# A nanobody against a Microcystis pentapeptide repeat protein

The target was a pentapeptide repeat family protein from Microcystis, possibly a single domain of it.

Target sequence: MREADLSEAILWGADLSQVDFYRACLRDADLSGANLIEANLEATYLTKAVLNGVNLNSANLQQAVLIDTDFRSTSDQRTDLGKTNFCGADLNYANLSGSLLYRANFADCRLCLVNFRASPERDGFITDLTGASFRGADLSYADLRGAILEDVDLTDADLTWTLF

Starting nanobody, numbered sequentially along the chain: QVQLVESGGGLVQAGGSLRLSCAASGYTSSILVMGWFRQAPGKEREGVAAMDIRRGDTLYADSVKGRFTISRDKGKNTVYLQMDSLKPEDTATYYCAAHTSSPVPSEFRHWGQGTQVTVSS

Folding the sequences together gives this model.
Amino acid sequence: MREADLSEAILWGADLSQVDFYRACLRDADLSGANLIEANLEATYLTKAVLNGVNLNSANLQQAVLIDTDFRSTSDQRTDLGKTNFCGADLNYANLSGSLLYRANFADCRLCLVNFRASPERDGFITDLTGASFRGADLSYADLRGAILEDVDLTDADLTWTLF
Amino acid sequence: QVQLVESGGGLVQAGGSLRLSCAASGYTSSILVMGWFRQAPGKEREGVAAMDIRRGDTLYADSVKGRFTISRDKGKNTVYLQMDSLKPEDTATYYCAAHTSSPVPSEFRHWGQGTQVTVSS
């Protein structure tokens, strides 16, 4: 599926483990609940895509365009981004509230206005960034209030008006 | 390149009001956030108010919430800071700031030259 045009595709709950979406266009696509474990999404265009409750564990999202992408967990299913490699991706405006981000790599990412806030819902999904790297990332105006930040690497990150 | 020009500072009595404006020009299509920071002598620059330019969402420092309002001209790259119920503690140089989605040409954050606000007791 390299370079495929899947704009606005409806892929609810799809089994896409290890799929090769290198440079695919998924703008405005709905991948809610999809299994994307170990998928190759390098340089993929995902602007405004809906990824609620997806499993992207160990996926490659290097250099992806994830502007306005919705990664929120649902009441039934936590978004799993553990060990996901976002290095160099653009996640400005993205919403990752309540997701699992153990050892996720956000090095050199653009994360302006990103939402990592712990979910405001009762029994709330607490955004878990344990072990994540933001080395060199732009976190200006990002919202990390209530997130778990154990062992997070913020070396050289821009933290101007980042909310904790 | 993004250029920011502030105006509206001055001297005001405690309890008074001022309105600051900031006009952005140049490569403005990349601006994500416009807002206001302030710096009193000997202190770190701190955020006062900011607006997500695309979505209109606003953010205020706790110390100004309920007294200051950030707004903008519809369809323009001008933001305003309405400052009501001013206190001597609000005395500072106020800087307009813009944060861009990519470097322009080499910076993500752009600052105006600052405008002085002095609140006498």

All structures and binding outcomes here are computational predictions, and none was measured.

## Round 1: V104I

The binder's Val104, in CDR3, had no persistent contact with the target. Replacing it with isoleucine left predicted affinity essentially unchanged. Ile104 found no steady partner either, so the extra carbon presumably had nothing to bury against. The starting design was kept.

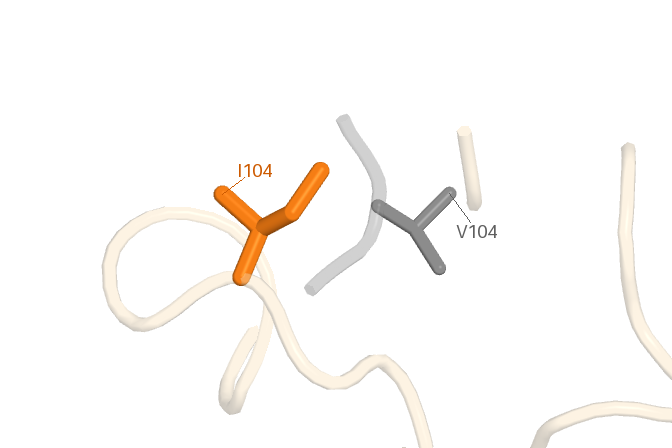
V104I, with the old binder overlaid on the new pose, the old side chain gray and the new one orange; target residues would be blue, but none is near enough to draw. In every panel, a dashed line is a polar contact in that particular model; the description keeps to bonds found in a majority of the models.

## Round 2: R55Y/F108I

In the binder's CDR2, Arg55 formed a salt bridge with target Asp68 and lay against Tyr93, while Phe108 in CDR3 rested on target Arg110. Mutating them to tyrosine and isoleucine was predicted to weaken binding, and the pair was dropped.

Tyr55 kept the Tyr93 contact but offered Asp68 only a neutral hydrogen bond. Ile108 left Arg110 and merely grazed target Asp138. Either loss could have been responsible.

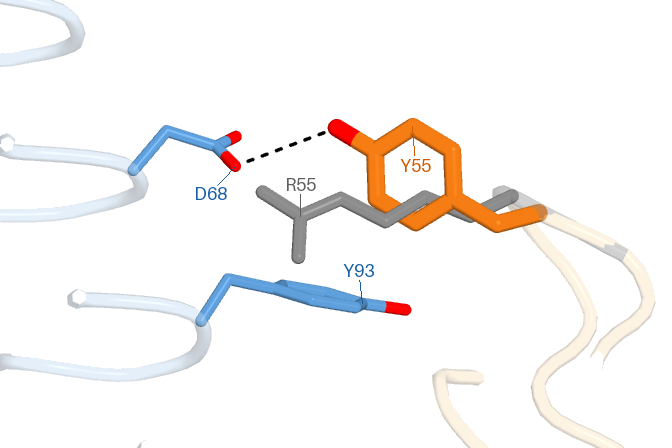
R55Y beside target Asp68 and Tyr93.

## Round 3: F108Y/R109W

Next to the binder's Phe108, with its Arg110 contact, Arg109 made a salt bridge to target Asp158, hydrogen-bonded to Ser140 and Thr160, and leaned on Thr160. With tyrosine at 108 and tryptophan at 109, predicted affinity rose, and this became the best design so far.

Tyr108 reached target Asp138 as well as Arg110. Trp109 gave up the salt bridge but still hydrogen-bonded to Asp158, and it lay against Tyr141 and Thr160. Broader surface contact may have outweighed the lost charge pair, though neither mutation can be credited separately.

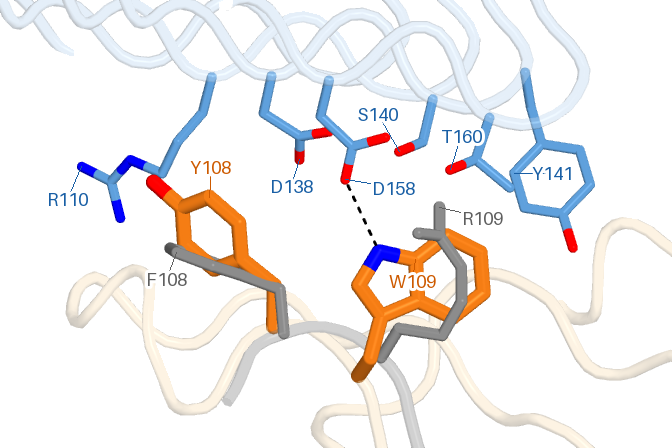
F108Y/R109W among target Arg110, Asp138, Ser140, Tyr141, Asp158 and Thr160.

## Round 4: L59K/S101Q

The binder's Leu59, in CDR2, sat against target Trp161 and Leu163, and Ser101 in CDR3 only brushed Asn92 and Arg110. Introducing lysine and glutamine lowered predicted affinity, so neither was retained.

Gln101 hydrogen-bonded to target Asp90 and Asn92, and CDR3 gained hydrogen bonds to Arg110. However, Lys59 lost Leu163, and the binder's Ala50 lost Trp161. A charge beside that hydrophobic patch is the likelier culprit, although it was not tested alone.

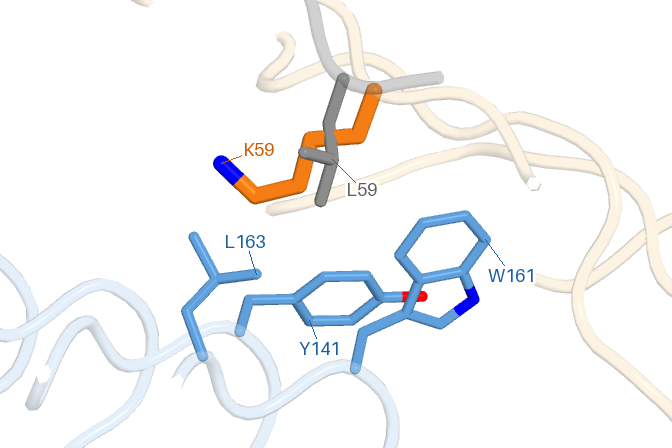
L59K near target Tyr141, Trp161 and Leu163.

## Round 5: A50V/L59I

Both CDR2 residues touched target Trp161, with Ala50 also meeting Tyr141 and Leu59 meeting Leu163. Valine and isoleucine in their place were predicted to weaken binding sharply, and were discarded.

The complex could not be modelled reliably, so the new contacts are unknown. Both replacements branch at the beta carbon, and bulk so near the backbone may have fitted poorly against the target's rings.

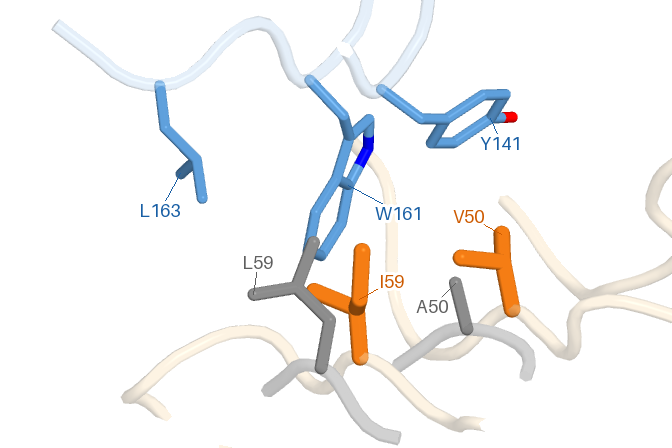
A50V/L59I with target Tyr141, Trp161 and Leu163.

## Round 6: A50L

This time the binder's Ala50, against target Tyr141 and Trp161, was changed alone, to leucine. Predicted affinity fell steeply, and alanine stayed.

Leu50 still touched both rings, and the CDR3 backbone even gained hydrogen bonds to target Arg110, so the contacts do not explain the loss. Together with the previous round, it suggests that there is room here only for a small side chain.

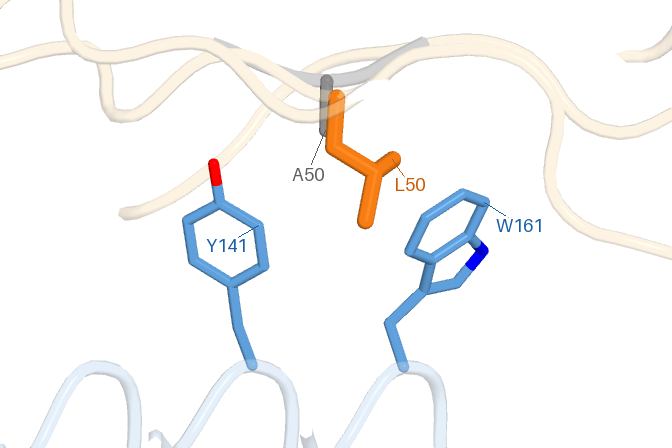
A50L next to target Tyr141 and Trp161.

## Round 7: W109H

The binder's Trp109 lay against target Tyr141 and Thr160 and hydrogen-bonded to Asp158. Histidine made no appreciable difference to predicted binding, and the best design so far kept its tryptophan.

His109 lost Tyr141 but preserved the hydrogen bond and contacted both Asp158 and Thr160, while the CDR3 backbone picked up hydrogen bonds to Arg110. A smaller ring with an NH donor apparently served about as well.

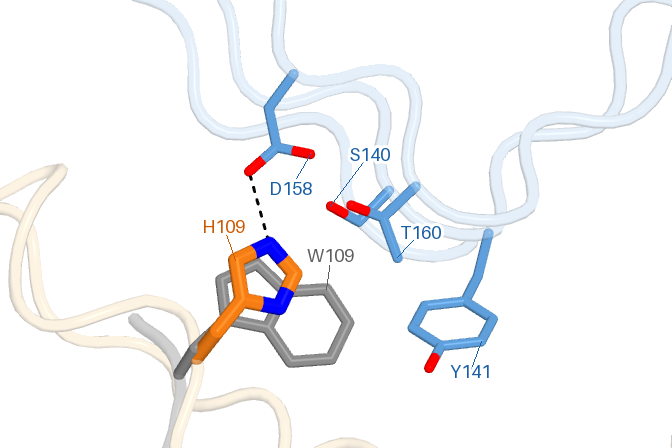
W109H with target Ser140, Tyr141, Asp158 and Thr160.

## Round 8: L32K

In CDR1, the binder's Leu32 nestled against target Asn92, Tyr93 and Cys112, with a backbone hydrogen bond to Tyr93. Lysine was predicted to weaken binding greatly and was rejected.

No trustworthy binding orientation emerged. Plausibly, lysine both removed the branched hydrophobic shape and brought a charge into an uncharged site.

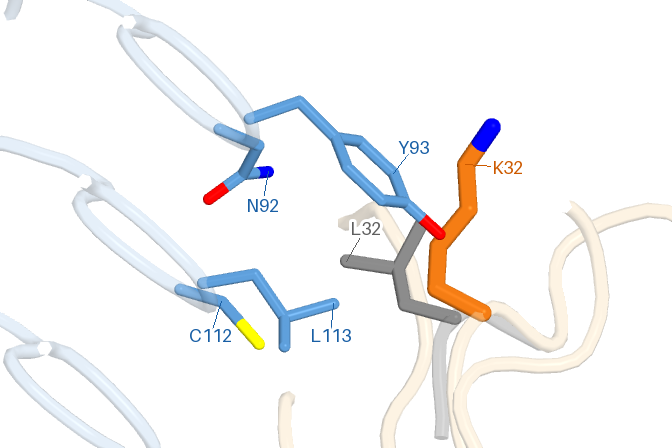
L32K, with the variant overlaid on the earlier design's pose, beside target Asn92, Tyr93, Cys112 and Leu113.

## Round 9: V33L

The neighboring binder residue, Val33, contacted target Leu113 and Tyr141. Lengthening it to leucine reduced predicted affinity, so valine remained.

Leu33 touched more of the target, adding Cys112, Ser140 and Trp161, but its surroundings shifted. The binder's Asp52 no longer lay against Tyr93, Trp109 traded Tyr141 for Trp161, and Leu59 gained Tyr141. The larger side chain probably disturbed an already close fit.

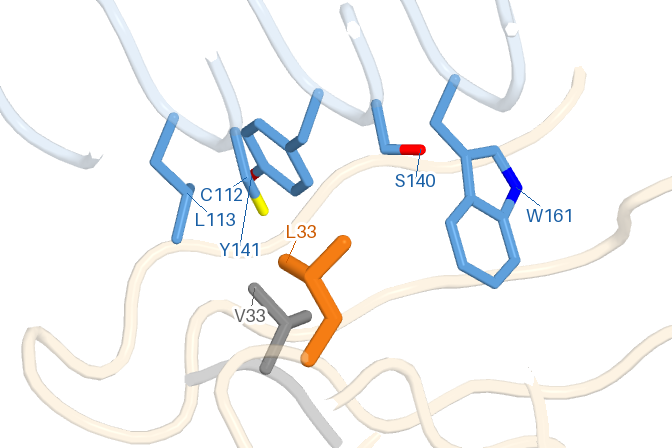
V33L among target Cys112, Leu113, Ser140, Tyr141 and Trp161.

## Round 10: L32S

The binder's Leu32, against target Asn92, Tyr93 and Cys112, was now shortened to serine. The result was a large fall in predicted affinity, and the mutation was set aside.

Ser32 retained only the backbone hydrogen bond to Tyr93, and the binder's Ala50 lost Trp161. New CDR3 hydrogen bonds to Arg110 did not compensate. Since serine is uncharged, this points to a need for leucine's hydrophobic bulk.

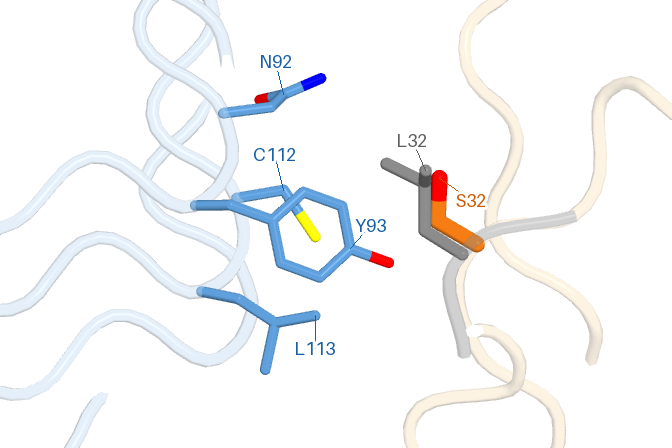
L32S near target Asn92, Tyr93, Cys112 and Leu113.

## Round 11: Y108R

The binder's Tyr108 rested against target Arg110 and Asp138. Arginine was predicted to strengthen binding, and it was carried forward into the new best design so far.

Arg108 kept both contacts, despite placing its positive charge near that of Arg110. Flat guanidinium groups can stack together, and nearby Asp138 may have offset the repulsion. No salt bridge appeared in this model, so that explanation is tentative.

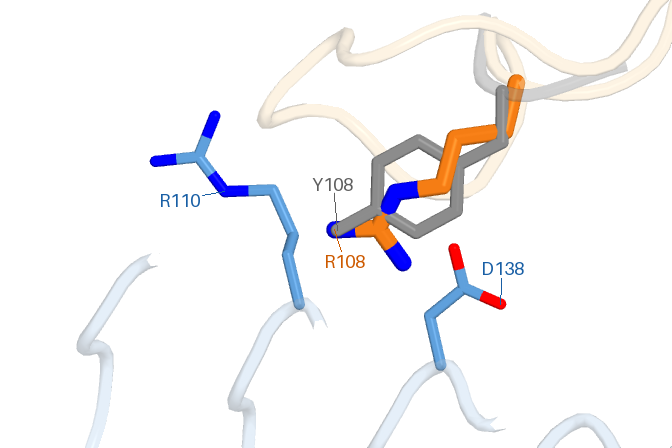
Y108R beside target Arg110 and Asp138.

## Round 12: D52K/S102R

In CDR2, the binder's Asp52 hydrogen-bonded to target Tyr93 and contacted both it and Leu113; Ser102 in CDR3 just skimmed Arg110. With lysine and arginine at these positions, predicted affinity dropped markedly, and both were abandoned.

Lys52 held only Leu113, while Arg102 remained marginal. The binder's Arg55 also came off Tyr93, and Ala50 off Tyr141 and Trp161, although Phe37 and Leu59 picked up those last rings. This rearrangement around CDR2 suggests the charge reversal at 52, without isolating it.

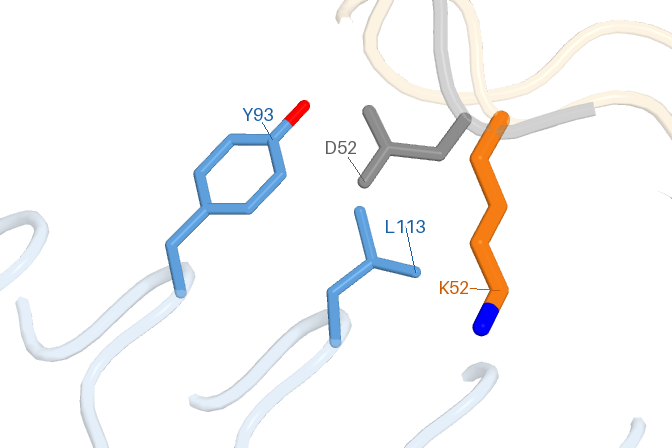
D52K with target Tyr93 and Leu113.

## Round 13: H99L

The binder's His99, in CDR3, lay against target Cys112, Ser140 and Tyr141 and hydrogen-bonded to Asp138. Leucine was predicted to weaken binding severely, so histidine was kept.

Leu99 touched Cys112 and Ser140 but lost Tyr141 and the hydrogen bond, and contacts shifted across the other loops too. This partly polar site seems to need a side chain that can both lie flat and hydrogen-bond to a carboxylate.

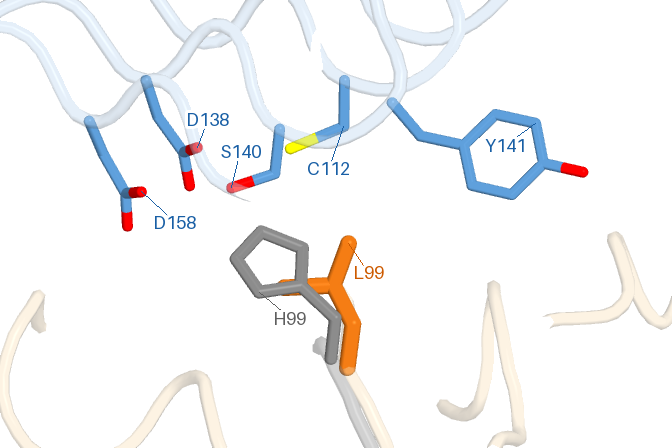
H99L among target Cys112, Asp138, Ser140, Tyr141 and Asp158.

## Round 14: R108T

The binder's Arg108 contacted target Arg110 and Asp138. Predicted affinity fell when it became threonine, and the mutation was not adopted.

Thr108 made no lasting contact, and the binder's Leu32 lost target Asn92. Like isoleucine earlier, threonine was probably too short to reach Arg110, and relieving the like-charge pairing did not make up for that.

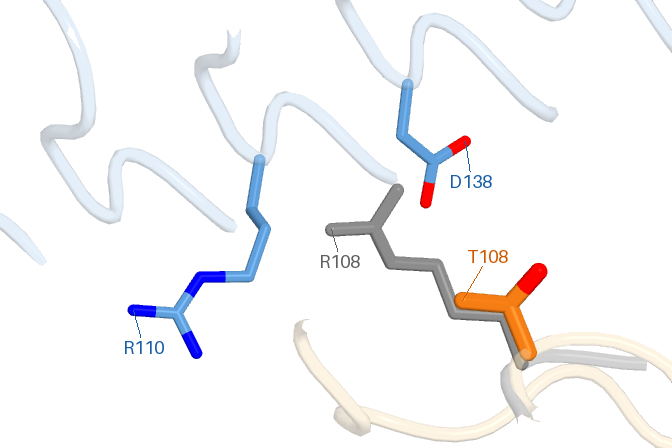
R108T near target Arg110 and Asp138.

## Round 15: L32N/W109R

The binder's Leu32 touched target Asn92, Tyr93 and Cys112, while Trp109 touched Tyr141 and Thr160 and hydrogen-bonded to Asp158. Combining asparagine at 32 with the original arginine at 109 was predicted to weaken binding, leaving the best design so far in place.

Asn32 contacted only Tyr93. Arg109 lost Tyr141 but restored the salt bridge to Asp158, and the binder's Arg108 formed one with Asp138. The earlier substitutions of Leu32 make asparagine a likely contributor to the loss, but the two effects were not separated.

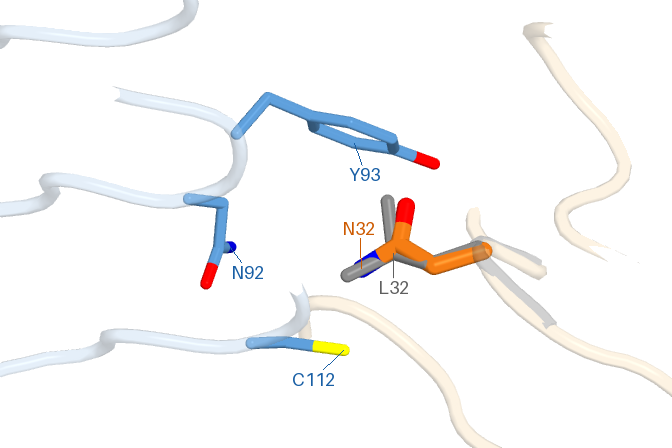
L32N beside target Asn92, Tyr93 and Cys112.

## What this target wants from a binder

The best design overall came from round 11 and differed from the start by F108R/R109W. Its interface was modelled confidently, and its predicted binding was far stronger than the starting nanobody's.

Final sequence: QVQLVESGGGLVQAGGSLRLSCAASGYTSSILVMGWFRQAPGKEREGVAAMDIRRGDTLYADSVKGRFTISRDKGKNTVYLQMDSLKPEDTATYYCAAHTSSPVPSERWHWGQGTQVTVSS

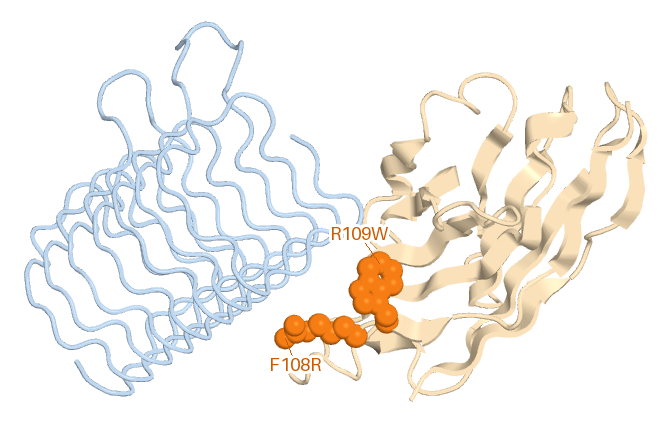
The final complex, with the target pale blue, the binder pale orange and the side chains that differ from the start as orange spheres.

The predictions favor closely fitted hydrophobic side chains on the binder: leucine at 32 against target Asn92, Tyr93 and Cys112, valine at 33 against Leu113 and Tyr141, and alanine at 50 against Tyr141 and Trp161. They also favor keeping the binder's Leu59 by target Trp161 and Leu163, its Asp52 by Tyr93, and its Arg55 by Asp68, though these were changed only in pairs. The binder's Arg54, also bridging to Asp68, and framework Phe37, against Thr160, were never varied.

In CDR3, they favor histidine at 99 for target Asp138, a long, flat-ended side chain at 108 to reach Arg110 and Asp138, and a hydrogen-bonding ring at 109 for Asp158 and Thr160. Arginine did best at 108, while tryptophan and histidine were comparable at 109.

They argue against polar or charged residues at binder position 32, extra bulk at 33 or 50, a purely hydrophobic replacement at 99, and short side chains at 108. Added contacts did not reliably raise predicted affinity when the existing fit was disturbed.